A binder for this site had to cover leucines and aromatic rings on a largely helical surface while also accommodating the acidic side chains scattered among them. The target was a tetratricopeptide repeat family protein from a hydrothermal vent metagenome, and the binder was a nanobody, numbered sequentially along its chain. Every structure and binding outcome here came from prediction, and none from measurement.

Target sequence: MMRAADGGHSAAQNNIGLSYLHGLGTEKDDKKAFEWFDKSANQGFSYAQSELGMLYYDGKGIDKDIKLAKNWWLTAAMQEDEYAQFNLASLMLEQDDIKQAYYWFNRAMQNKHPDAEAALKLLKENYVE

Starting nanobody: QVQLVETGGGLVQPGGSLRLSCTASGFTFNQNIATWYRQAPGKQRELVAVIIYLAGKTNYTDSVRGRFTISRDNTKNMVYLQMNSLKPEDTAVYYCNVNGTNSWGQGTQVTVSS

A model of the two together, with the target as the first chain:
């Protein structure tokens, strides 16, 4: 697994990133998690792109950068990653872009994100009266 | 496996305050909605408050609006319920939950009594 990850296997790289992020079989290390997700995301693996977006958003293992978080989530969302779509929608909502929040929550719901329907209901109750 | 743990309940006099906490193992809240529910004796479980974790956007059932505040701590993967101006009708077991987990913790008992 580690040699395959060093050789560029994106799913293996993502799994190593998750291990460092959550301390699975290792101590938690946000910087190492970032490094492994970065390798995987740059190969186009949407799950890693979604995780990388979250690390930039939170400033975990890398300086906080909302613009890069948005760009990585958009990249993954265009690959129909429902968690990236949900996160992108949430960011749009945080930035008061209600129309884009609706759009991306709907895309996430179509891709069966477990919380997308509830998020849309919350928006309708607070913003479309 | 996702495990949710609620803490912070207790006995308090009317008008008092409590802060409930919810922690999770096996996932992080940051891509989800978190919800507080409560169940009073002889009643069905009812929604109390919701938060879109990342955005920080919230909603409340009418009976608690203005008295309860749901919040989160991104750095600690925690969700809170601040309960102020507590009333006897707030007496219940309080649960946190995340859609898609289909798991419930033990809850935390809140009792408001003179």
């Amino acid at each position: 697994m580690m040699r395959a990850a060093d050789g560029g296997h994106s799913a293996a790289q993502n799994n190593i990133g998750l291990s460092y992020l959550h301390g699975l079989g290792t101590e938690k290390d946000d910087k190492k998690a970032f490094e492994w997700f970065d390798k995987s995301a740059n190969q186009g693996f949407s799950y890693a792109q979604s995780e990388l977006g979250m690390l930039y958003y939170d400033g975990k293992g890398i300086d906080k950068d909302i613009k890069l978080a948005k760009n990585w989530w958009l990249t993954a969302a265009m690959q129909e990653d429902e968690y990236a779509q949900f996160n992108l929608a949430s960011l749009m909502l945080e930035q008061d872009d209600i129309k884009q929040a609706y759009y991306w929550f709907n895309r996430a719901m179509q891709n069966k994100h477990p919380d997308a329907e509830a998020a849309l209901k919350l928006l309708k109750e607070n913003y479309v009266e | 496996q996702v495990q949710l743990v609620e803490t912070g309940g207790g006995l308090v006099q009317p008008g008092g305050s409590l802060r409930l906490s919810c922690t999770a193992s096996g996932f992080t809240f940051n891509q989800n909605i978190a919800t507080w529910y409560r169940q009073a004796p002889g009643k069905q479980r009812e929604l109390v408050a919701v938060i879109i974790y990342l955005a920080g956007k919230t909603n409340y059932t009418d009976s608690v609006r203005g008295r309860f505040t749901i919040s989160r701590d991104n750095t600690k993967n925690m969700v809170y319920l601040q309960m102020n101006s507590l009333k006897p009708e707030d007496t219940a077991v309080y649960y946190c939950n995340v859609n898609g987990t289909n798991s419930w913790g033990q809850g935390t008992q809140v009792t408001v009594s003179s």

The first step combined L54R and T58I in CDR2 with N99T in CDR3, and it scored below the start. Neither sequence could be placed reliably on the target, so no contacts explained the difference. The start remained the parent sequence, the running best on which each step was built.

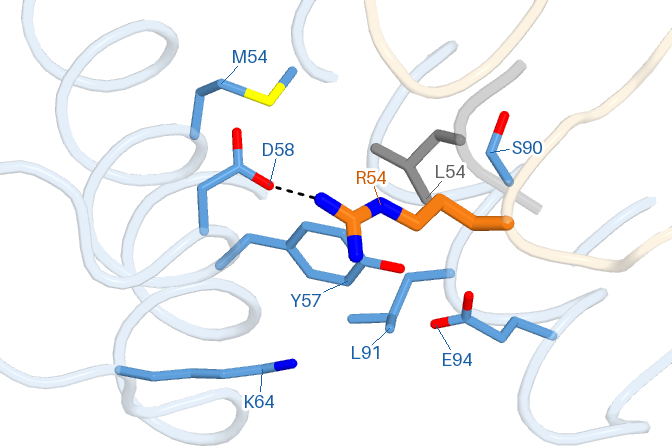
L54R near target M54, Y57 and E94, with the old side chain gray, the new one orange and target residues blue. Each close-up shows one of several predicted models, with close polar atoms joined by dashes; the discussion ignores those that don't recur across predictions.

N30H in CDR1, together with S replacing glycine in CDR3 (G100S), was predicted to improve binding. A well-defined pose appeared, in which H30 hydrogen-bonded to target E51 and lay against target M54, while S100 bonded to target D115 through both backbone and side chain. Each swap supplied a neutral donor for a carboxylate, though their separate shares were unknown. Both entered the parent sequence.

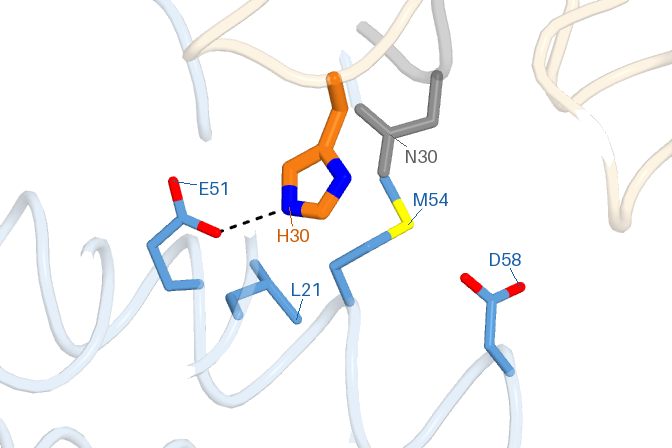
N30H beside target E51 and M54.

T28I, V50A and I52T together were far inferior by the score and were discarded. In the parent sequence, the backbone of T28 had bonded to target H22, V50 had rested on target L122, and I52 had covered target F105, A119 and L122. The variant had no dependable pose, possibly because the two smaller CDR2 side chains left that hydrophobic patch poorly filled.

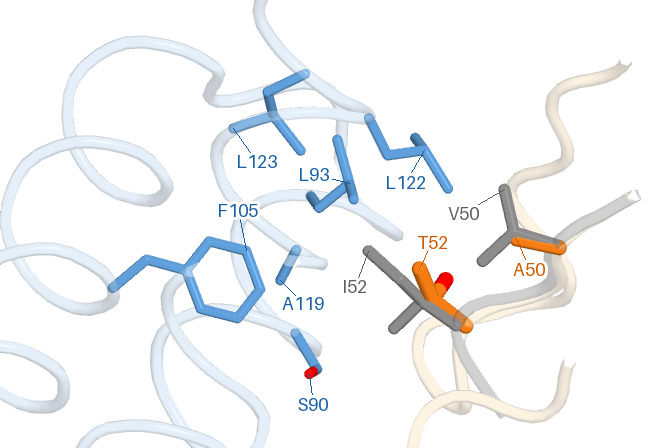
I52T and V50A, overlaid on the earlier pose, with target F105, A119 and L122.

The next step, I33K, L54D and T58S, was predicted to diminish binding sharply and was also dropped. I33 had leaned on target D115 and A118, L54 had nestled among target Y57, W73, S90 and L91, and the backbone of T58 had bonded to target N126. The pose again became uncertain. Putting charges where two aliphatic side chains had packed was a plausible cause, especially in the aromatic surroundings of L54.

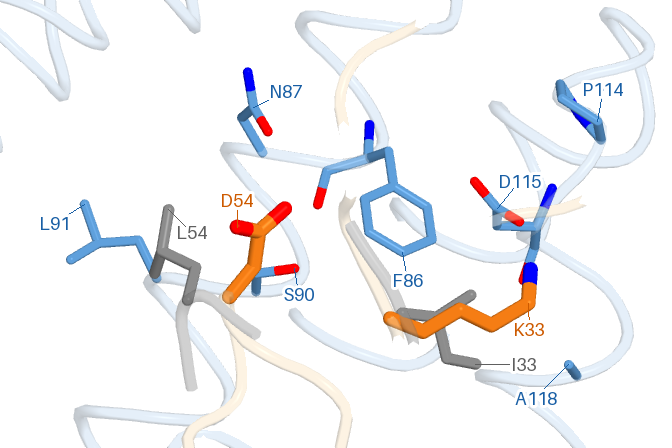
L54D and I33K, overlaid on the earlier pose, with target S90, L91, D115 and A118.

With F29H, I33L and K57R, the design scored far above the parent sequence and replaced it. F29 had only grazed target H22, whereas H29 settled against target Y83. L33 kept the contacts of I33. R57 preserved the lysine's packing on target L93, salt bridge to D96 and hydrogen bond to Y127, and added a bond to the L93 backbone, as suits arginine's extra donors. Binder N59 gained a bond to the backbone of target L122, while T28 lost its bond to target H22. No swap could be credited alone.

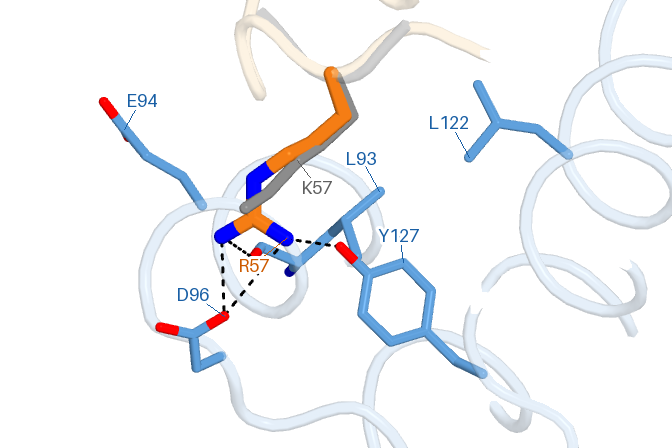
K57R among target L93, D96 and Y127.

V50L, L54H and S100G were predicted to impair binding severely, and none was kept. With no trustworthy pose left, three footholds were in question: V50 on target L122, L54 in its aromatic niche, and S100 on target P114 and D115. Glycine removed a bonding hydroxyl and histidine brought polarity to the niche, so either might have contributed.

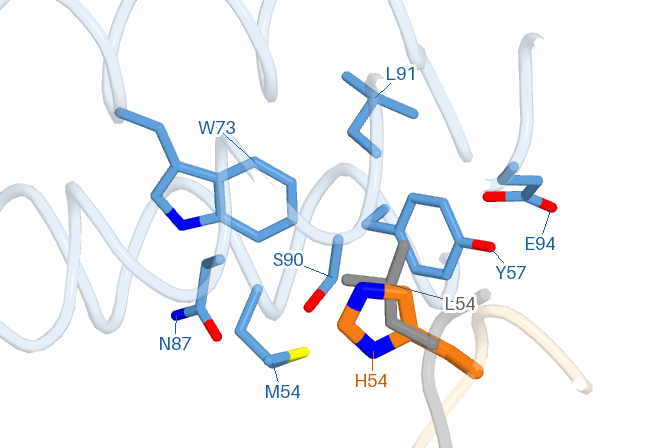
L54H near target Y57, W73, S90 and L91.

T28S, H29L and R57Y scored about level with the parent sequence, which stayed in place. S28 made only a glancing contact, and L29 let go of target Y83. The new tyrosine traded arginine's polar bonds for packing on target L93, L122 and L123. The pose shifted, moving binder H30 from target E51 toward target Y57 and D58. The new contacts may have offset those lost.

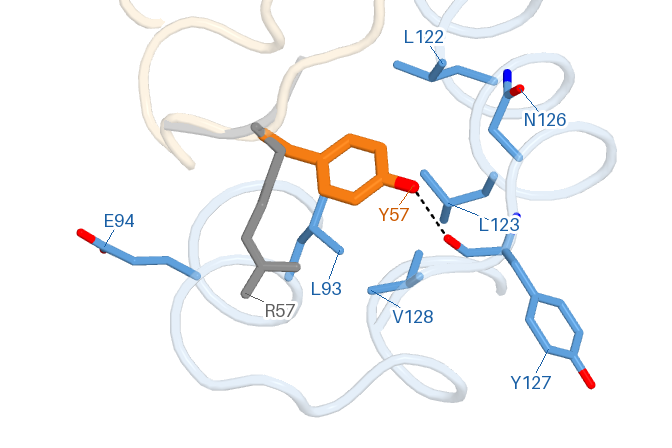
R57Y with target L93, L122 and L123.

V50F alone was far inferior by the score and was rejected. The ring still met target L122 and reached A118 as well, but binder L33 lost target A118, I52 lost target F105, and N32 lost its hydrogen bond to target D115. The added bulk apparently displaced its neighbors.

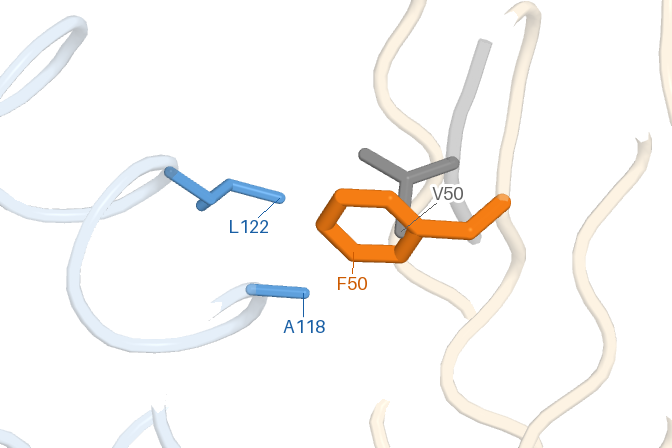
V50F against target A118 and L122.

Pairing L33D with N99F was predicted to diminish binding greatly, so the parent sequence stood. D33 left target D115 and A118 for F86, and F99 gave up the asparagine's faint contact with target P114 and D115. The binder moved, breaking the bonds from H30 to target E51 and from N32 to target D115. Repulsion between the new aspartate and D115 may have played a part.

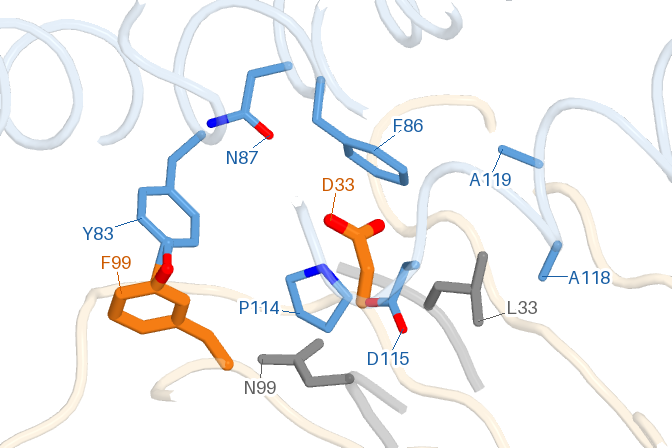
L33D and N99F near target F86, D115 and A118.

N32Q with I52F scored far below the parent sequence and was set aside. Q32 exchanged the bond to target D115 for bonds to N87, H113 and the Y83 backbone. F52 kept target F105 and A119 but traded L122 for F86, and binder L33 came off target A118. The many new contacts did not explain the result, though the larger side chains may have disturbed the fit around A118 and L122.

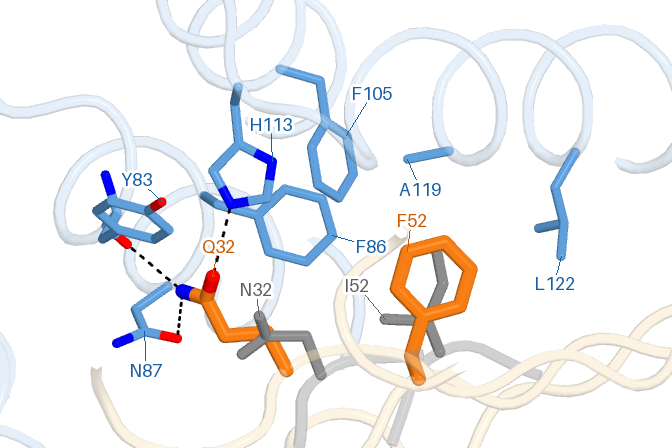
I52F and N32Q with target Y83, F86, N87, F105 and L122.

F27N and N99G were predicted to impair binding heavily and went no further. Both original residues had merely brushed the target, so their direct contacts accounted for little. Despite some new contacts elsewhere, binder H30 lost target M54, N32 lost target D115 and I52 lost target F105, suggesting an indirect effect on loop shape.

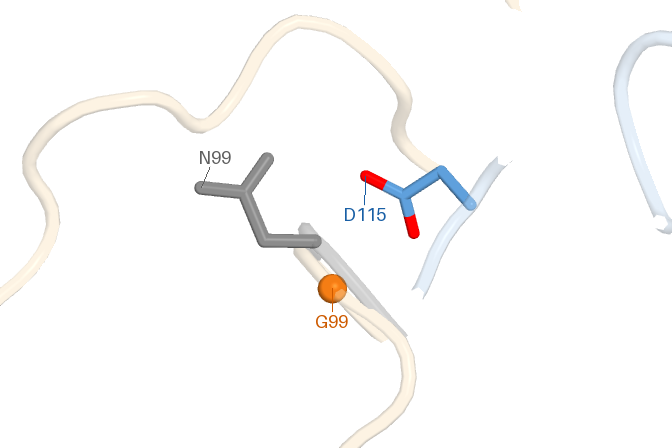
N99G near target D115.

The single swap S100R scored far below the parent sequence and was not retained. Arginine kept the backbone bonds to target P114 and D115, but lost serine's side-chain bond to D115 and formed no salt bridge. Binder N32 and N59 each lost a hydrogen bond too. A short hydroxyl seemed to suit this carboxylate better than a long cation did.

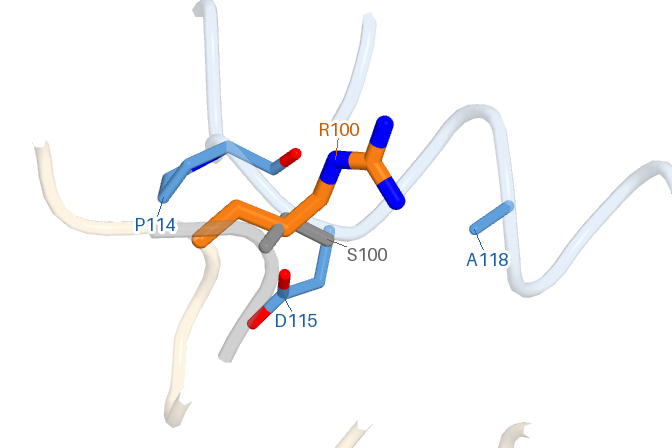
S100R beside target P114 and D115.

Y53V in CDR2 was predicted to boost binding and joined the parent sequence. Neither side chain touched the target consistently. Binder N59 switched its hydrogen bond from the backbone of target L122 to N126, which hinted at a small loop adjustment but left the gain largely unexplained.

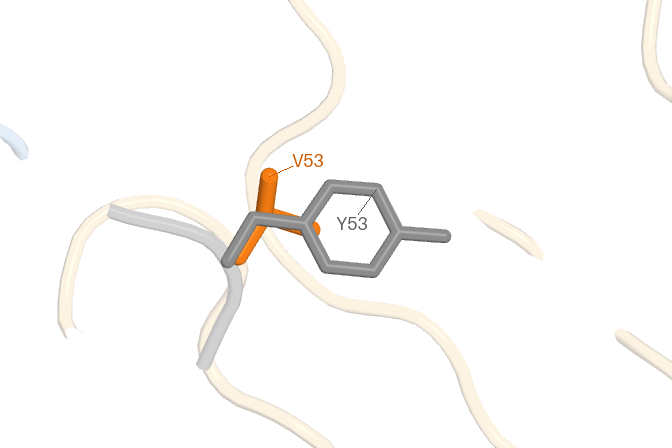
Y53V, with no target residue close enough to be drawn.

L33V was inferior by the score, and leucine stayed. Valine held on to target D115 and picked up F86 but missed A118, which both leucine and isoleucine had reached. It was probably too short.

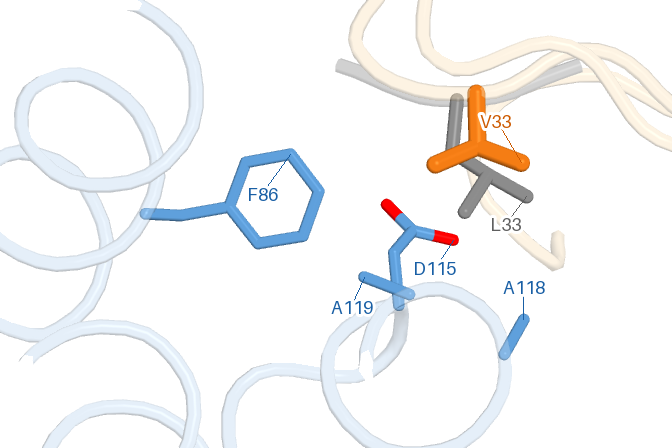
L33V with target F86, D115 and A118.

N32L plus I52V was predicted to diminish binding strongly and was not adopted. L32 added target Y83 to the asparagine's contact with F86, and binder L33 also met F86. V52, however, retained only target A119, losing F105 and L122. That lost coverage was a likely cost, although the swaps were not separated.

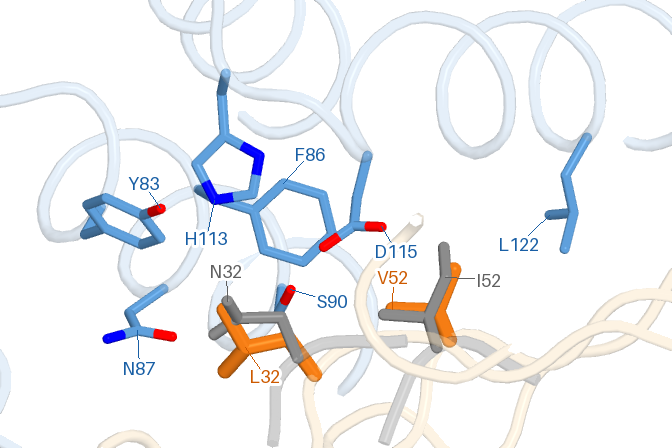
I52V and N32L near target Y83, F86, F105 and L122.

The best design carried F29H, N30H, I33L, Y53V, K57R and G100S. It had a confidently predicted interface and scored far above the start.

Final nanobody: QVQLVETGGGLVQPGGSLRLSCTASGFTHHQNLATWYRQAPGKQRELVAVIIVLAGRTNYTDSVRGRFTISRDNTKNMVYLQMNSLKPEDTAVYYCNVNSTNSWGQGTQVTVSS

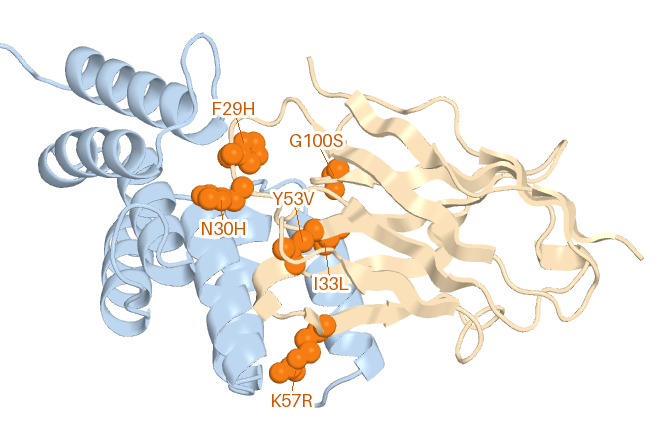
The final complex, with the target pale blue, the binder pale orange and side chains that differ from the start as orange spheres.

For this target, the predictions favored closely sized aliphatic side chains on the hydrophobic patches: binder L33 reaching target A118, V50 beside target L122, I52 across target F105, A119 and L122, and L54 among target Y57, W73 and L91. Compact polar residues suited the other contacts, with binder H30 at target E51, S100 at target D115, H29 on target Y83 and N32 on target F86. Binder R57 paired with target D96, though a tyrosine-containing variant scored similarly, and N59 bonded to target E125 and N126. Away from the contact surface, valine was preferred to tyrosine at binder position 53.

The clearest things to avoid, each tested alone, were phenylalanine at binder position 50, arginine at 100 and valine at 33. Combined swaps also argued against charge at 33 or 54 and against resizing 52. Additional contacts did not reliably bring better predicted binding when established ones were lost.